Mutating a minibinder against a Bacillus cereus group protein

The binder covers a surface of the group-specific protein from the Bacillus cereus group that includes an exposed strand edge, neighbouring loops and short helices. Acidic and hydrophobic side chains lie side by side here, and the 81-residue minibinder pairs its first strand with the target's edge.

Target sequence: MSLQTTFKRVPIGELKVSSVRDAVIVTQHPWFMSLLKEHHLYFFNAELGAITPMQYLLFYETTKDENGVVNENPRHIAHWGKVKEIIYDVRPVDIIHIPELHSMTNELKYWNEIKTWKMNHIVLLEEIGEFKTPLPLEDSYQARYLVNKTTTFPKLRDANTIDKLYKEE

Starting binder: MPRKLFSHRPLGDNMVEVFLRDGEDKYKIGTIKKLGDDSYRVTAMFFEDGKLIDALEATISSLNDMQDAFNKAIEEYYKNR

Modelled complex:
Amino acid sequence: MSLQTTFKRVPIGELKVSSVRDAVIVTQHPWFMSLLKEHHLYFFNAELGAITPMQYLLFYETTKDENGVVNENPRHIAHWGKVKEIIYDVRPVDIIHIPELHSMTNELKYWNEIKTWKMNHIVLLEEIGEFKTPLPLEDSYQARYLVNKTTTFPKLRDANTIDKLYKEE
Amino acid sequence: MPRKLFSHRPLGDNMVEVFLRDGEDKYKIGTIKKLGDDSYRVTAMFFEDGKLIDALEATISSLNDMQDAFNKAIEEYYKNR
């Protein structure tokens, strides 16, 4: 694809900020939940394209992974993470040069798996928290539509189910 | 020798700072602001001795084009200098 872009000069210091996108919903299998909690990392498959700019991630827990391991809060959002940085197009050979990832690479149960992967976008999280009351996904809703759905803090404060985070009222 | 990687840090309000990582070093190269569903303002920033000396701005339709946009801005900026 050829990029057709016309560039303009911008007066230095003329950047304006407007409000908005507070959080994005992502899904997590159990192994990834443990990686998240222990090392404050989230991996996004780079073959799926760039991720949406956001300040926070909301972690929807799937029921089980391919090995039958079960999450603590299946079909719920129980955790949030404040995004520190997203590093794009990271291959395993690049990871050894990223100081923030050294705690993970020193732990072979994670590194032995991750070093076999292809390219990912890596999210470094500044802080991980738990919701006092995890948000459920009602049994009638399908989890596959949750990925990259956005929400706001007012909706998050008021929601009692996951669908209330992204559906129009 | 490690290859250089793009990264971004959120600033809120649909805006991110964009960095180029070179091993342990990290250099700010600009910002991106989401203007709409298919519209992003890319601002490439150029520094000399840590001081912002110039900027080039463009609009792209997808974040998938982010790296190409910065690479082209860098090429355009230095091509005529």

Every structure here is computed, and every binding outcome is inferred from those models without any measurement. Each round tests one binder mutation against the parent, the best design so far.

Round 1. Consider R3T, which is predicted to leave binding about the same. In the binder's opening loop, R3 forms a salt bridge with target D94 and a hydrogen bond to the D89 backbone, but lies near the like-charged R91. Threonine trades these for a hydrogen bond to R91, so lost attraction and relieved repulsion may cancel. The parent keeps R3.

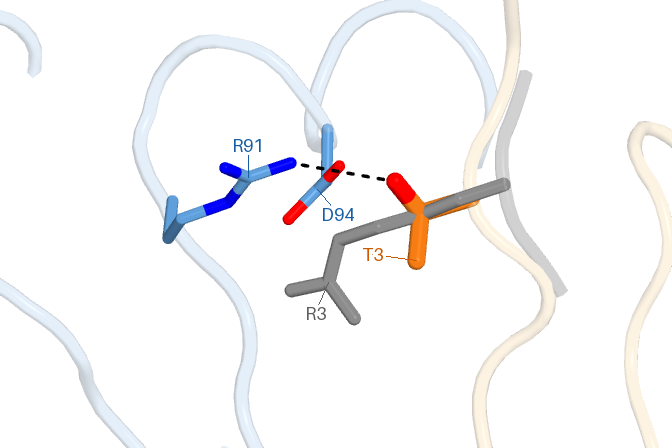
R3T near target R91 and D94, with the old binder laid onto the new pose, the old side chain gray, the new one orange and target residues blue. The close-ups each come from a single predicted structure, whose polar contacts are dashed; some don't hold up in repeat predictions, and the text doesn't count them.

Round 2. Consider R21D. Relative to the parent, predicted affinity is sharply lowered. R21, on the binder's second strand, forms salt bridges with target E85 and E100 and rests against I87. The variant cannot be placed on the target reliably, but a short acid would plausibly miss I87 and repel both glutamates.

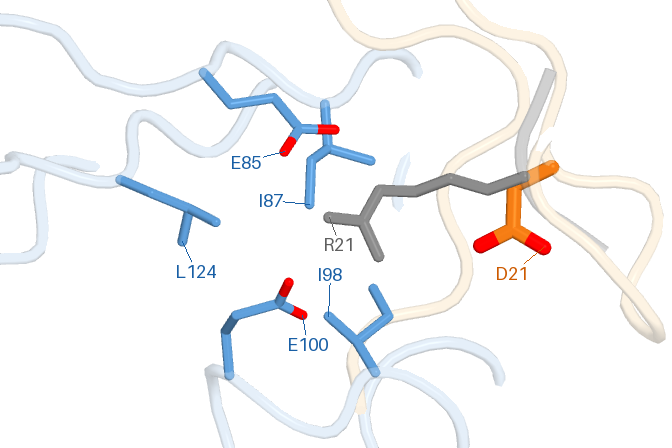
R21D laid onto the parent's pose, with target E85, I87 and E100.

Round 3. Where R21H is made, modelled affinity slips. Histidine only grazes target E85, losing both salt bridges and the I87 contact. It is shorter than arginine and usually uncharged, and seems unable to span the gap. R21 stays.

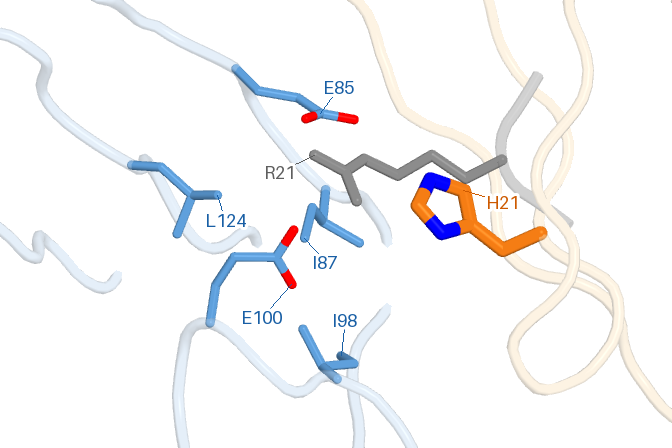
R21H with target E85, I87 and E100.

Round 4. The binder bearing P2I is predicted to stick to the target better than the parent. Proline and isoleucine both lie against target H97 from the opening loop, while binder R3 loses some packing with D94. The contacts do not explain the gain, though a freer backbone or a better hydrophobic fit could contribute. P2I is carried forward.

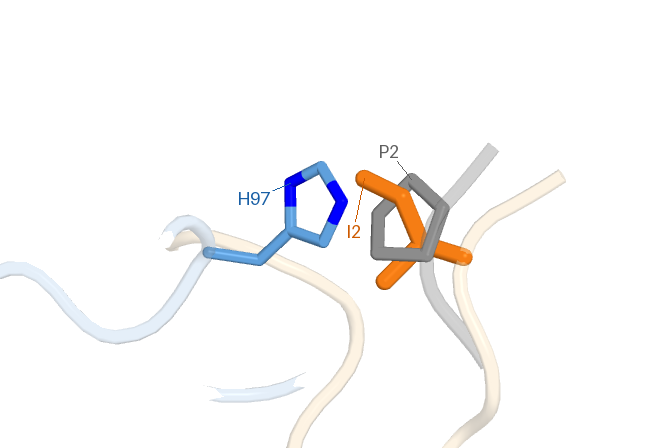
P2I beside target H97.

Round 5. Next comes N14G, and the result is a tighter predicted binder than the parent. This loop asparagine only brushes target V20, D22, P53 and M54, and glycine brushes P53 alone. Elsewhere, binder H8 and V16 gain contact with target T52, and binder L56 with target R9, while binder L63 and N64 let go of target A50, and L63 of P53. Glycine may let the loop turn more easily and the binder settle differently. N14G joins P2I in the parent.

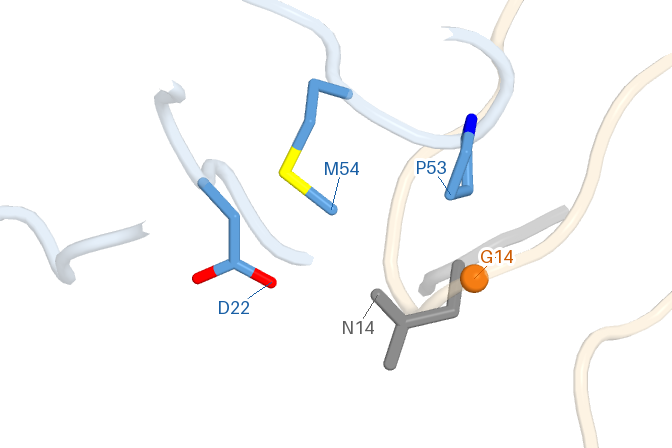
N14G with target D22, P53 and M54.

Round 6. The G12H variant looks, in the model, like a worse binder than the parent. G12, on the first strand, skims target S18, S19, V20 and Q55, whereas histidine skims only Q55. Neighbouring binder D13 loses its hydrogen bonds to target S18 and V20, suggesting that the added ring pushes this segment away. Glycine is retained.

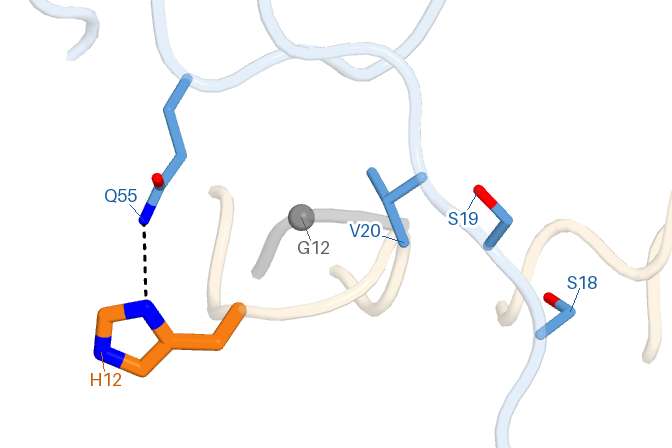
G12H with target S18, S19, V20 and Q55.

Round 7. Consider P10E, which is expected to weaken binding greatly. P10, also on the first strand, nestles against target M54, Q55 and V83. Glutamate keeps the first two but loses V83, and binder H8, V16 and L63 all leave target T52. A compact, nonpolar ring probably suits this spot better than a flexible acid, and P10 stays.

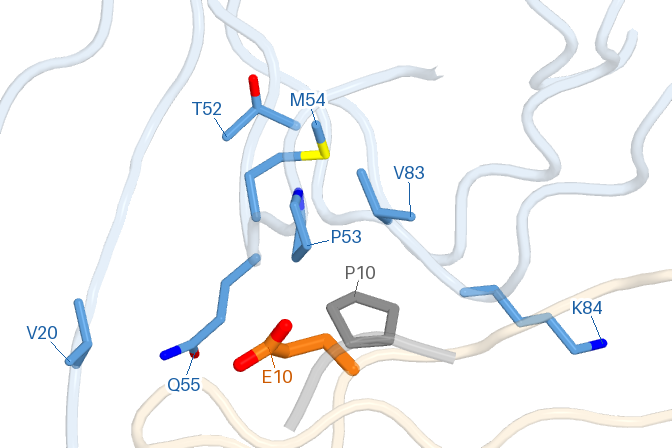
P10E with target T52, M54, Q55 and V83.

Round 8. Consider L5F. Predicted affinity is neither clearly raised nor lowered. From the first strand, leucine contacts target I87 and D94. Phenylalanine also reaches D89, V90 and I98, while binder E24 loses target P99. There seems to be room for the ring, but touching more residues brings no computed advantage, so L5 remains.

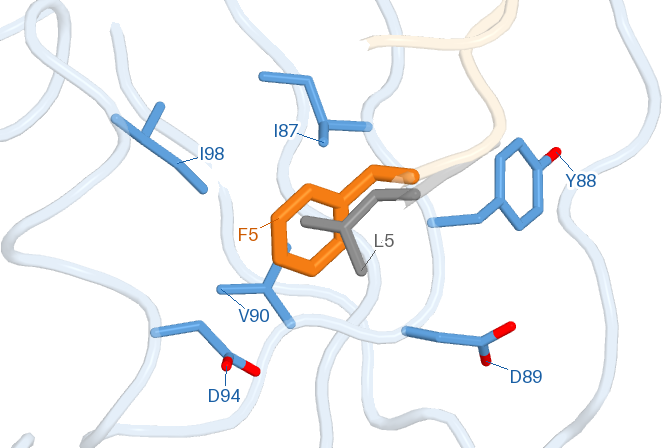
L5F with target I87, D89, V90, D94 and I98.

Round 9. With L11I, modelled affinity is roughly preserved. Leucine at this first-strand position leans on target V17, whereas isoleucine just grazes Q55. The V17 contact therefore appears dispensable, and the parent is unchanged.

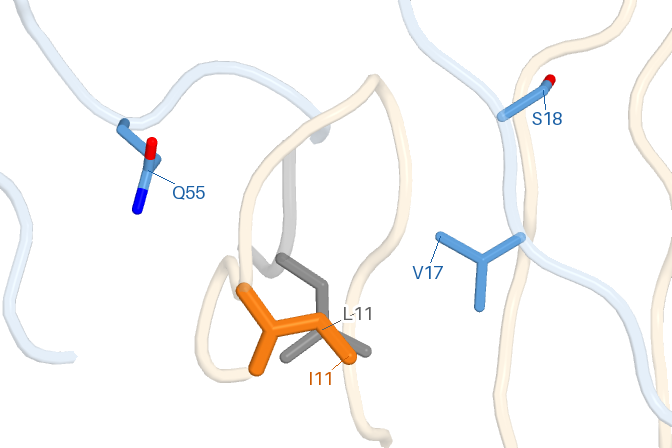
L11I with target V17, S18 and Q55.

Round 10. The binder bearing L11F is predicted to hold the target far less well than the parent. Phenylalanine keeps the contact with target V17, so the local contacts do not explain the drop. However, binder H8, V16 and L63 lose target T52, as they do with P10E. The ring may shift the binder in a way that leucine and isoleucine do not, and L11 is kept.

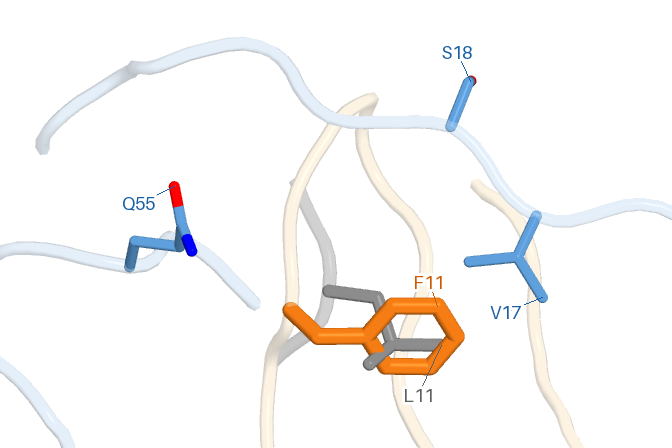
L11F with target V17, S18 and Q55.

Round 11. Testing K72D gives a binder predicted to be about as tight as the parent. K72, on the binder's helix, lies against target L3, while aspartate only brushes L3 and F7. Binder K26 gains packing with target E85. Tolerance of a charge reversal suggests that position 72 contributes little, and the mutation is not adopted.

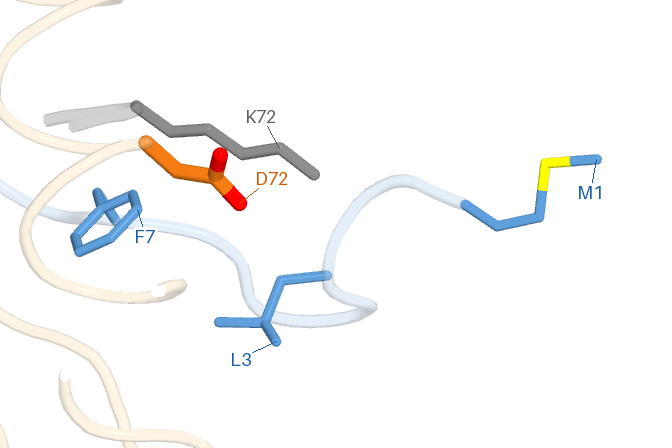
K72D with target M1, L3 and F7.

Round 12. The H8T variant looks like a better binder than the parent in the prediction. On the first strand, H8 pairs its backbone with target I86, hydrogen-bonds to Y88, and touches Y88 and T52. Threonine keeps all of this except T52, and binder L56 loses target R9. With no new contact to credit, the gain may reflect threonine's preference for strands, which could steady the pairing. The parent now carries P2I, N14G and H8T.

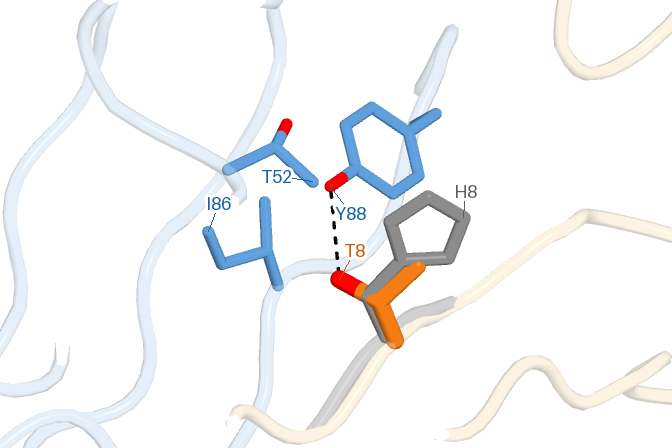
H8T with target T52, I86 and Y88.

Round 13. Consider F6I, which leaves predicted binding much as it is. F6 joins the first strand to target Y88 through a backbone hydrogen bond, which isoleucine keeps while also packing against Y88. Elsewhere, binder K34 gains a hydrogen bond to the target G49 backbone, L63 loses G49, and Q67 loses its bond to target D89. These changes may balance, and F6 stays.

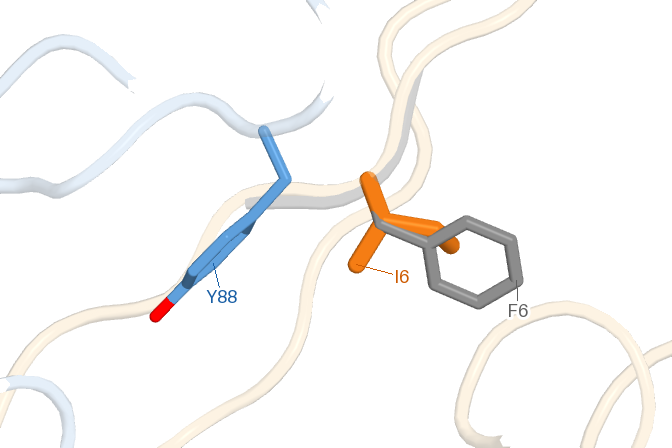
F6I beside target Y88.

Round 14. Consider R21M. Relative to the parent, computed affinity is about level. Methionine gives up the salt bridges to target E85 and E100 but still reaches I87, and binder R9 takes up a salt bridge with E85. Set beside aspartate and histidine, this suggests that a long side chain reaching I87 matters more than positive charge here. The parent retains R21.

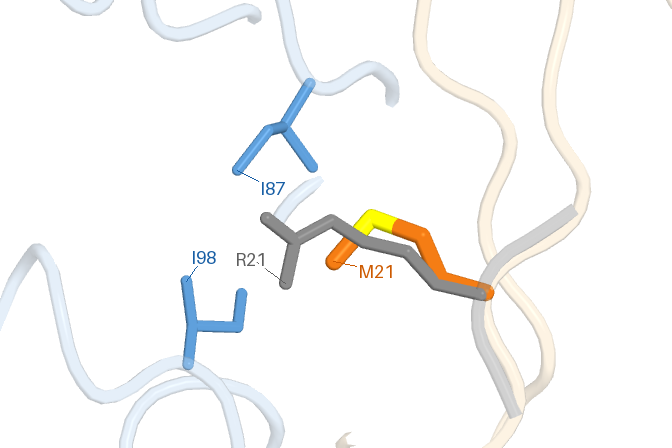
R21M with target I87 and I98, the old binder laid onto the new pose.

Round 15. Where R21T is made, predicted affinity falls steeply. Threonine makes no lasting contact with the target, and binder P10, V16 and L63 lose target M54, T52 and L48, respectively. Binder R9 again bridges to target E85, so that substitute is evidently not enough. Of the residues tried at position 21, only arginine and methionine contact target I87, which supports the case for reach. R21 stays.

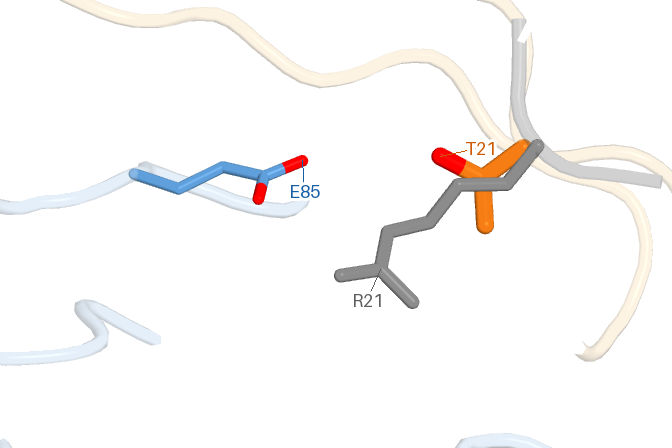
R21T with target E85, the old binder laid onto the new pose.

Round 16. The binder bearing F6A is expected to stick far more weakly than the parent. The backbone bond to target Y88 survives, but binder V16 loses target T52, and L63 loses L48 and G49. Since isoleucine is tolerated and alanine is not, hydrophobic bulk at position 6 may support the binder's own fold and hold these contacts in place. F6 is kept.

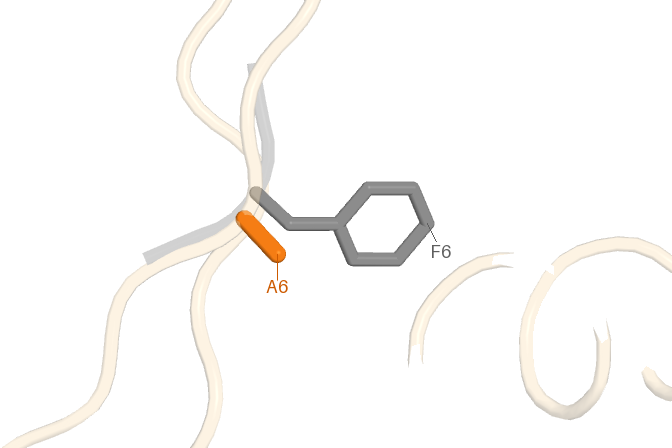
F6A with the old binder laid onto the new pose and no target residue close enough to draw.

Round 17. Evaluating P10F yields a much looser predicted binder than the parent. Like glutamate, phenylalanine touches target M54 and Q55 but misses V83. Binder V16 and L63 also lose target T52, L48 and G49, and a few contacts gained elsewhere apparently do not compensate. Hydrophobicity alone seems insufficient at position 10, so proline stays.

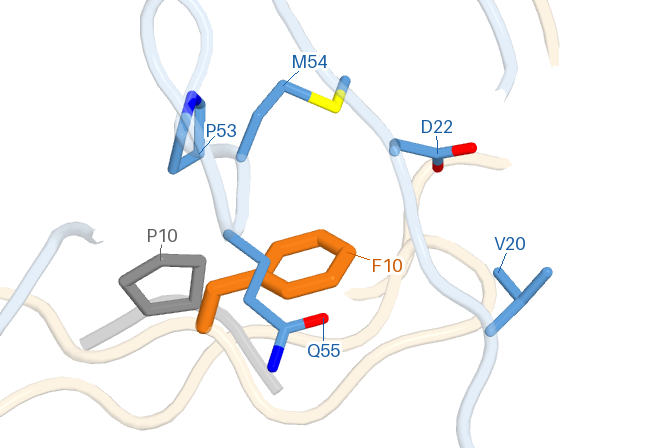
P10F with target P53, M54 and Q55.

Round 18. The P10M variant is modelled as a worse binder than the parent. Methionine touches target P53, M54 and Q55 but again misses V83, with the same losses at binder V16 and L63. Being flexible and uncharged may make it less disruptive than phenylalanine or glutamate, yet none of them reproduces proline's fit. The mutation is dropped.

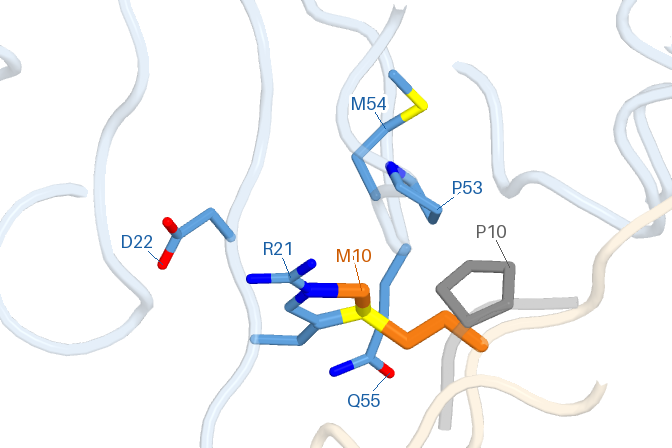
P10M with target P53, M54 and Q55.

The best design overall carries P2I, H8T and N14G. It is predicted to bind far better than the starting design, with a confidently modelled interface.

Final binder: MIRKLFSTRPLGDGMVEVFLRDGEDKYKIGTIKKLGDDSYRVTAMFFEDGKLIDALEATISSLNDMQDAFNKAIEEYYKNR

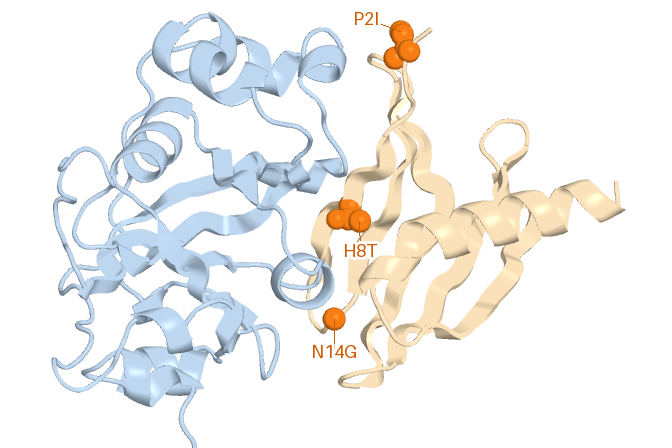
The final complex, with the target pale blue, the binder pale orange and side chains that differ from the start as orange spheres.

The predictions favor a binder that pairs its backbone with target I86 and Y88 through positions 6 and 8, with a sizeable hydrophobe at 6 and threonine at 8. They favor proline at 10 against target M54, Q55 and V83, and a long side chain at 21 that reaches target I87, either arginine, which also bridges to E85 and E100, or methionine. Around this core, binder L5 covers target I87, V16 and L63 rest on the target patch around T52, and isoleucine is preferred to proline at 2, beside target H97. Glycine is favored at 12 and 14, while the changes tried at 3, 5 and 72 make little difference.

The models argue against aspartate, threonine or histidine at binder position 21, alanine at 6, phenylalanine at 11, histidine at 12 and every replacement tried for P10. For this target, they appear to reward a well-supported strand and side chains of the right length and shape more than extra contacts alone.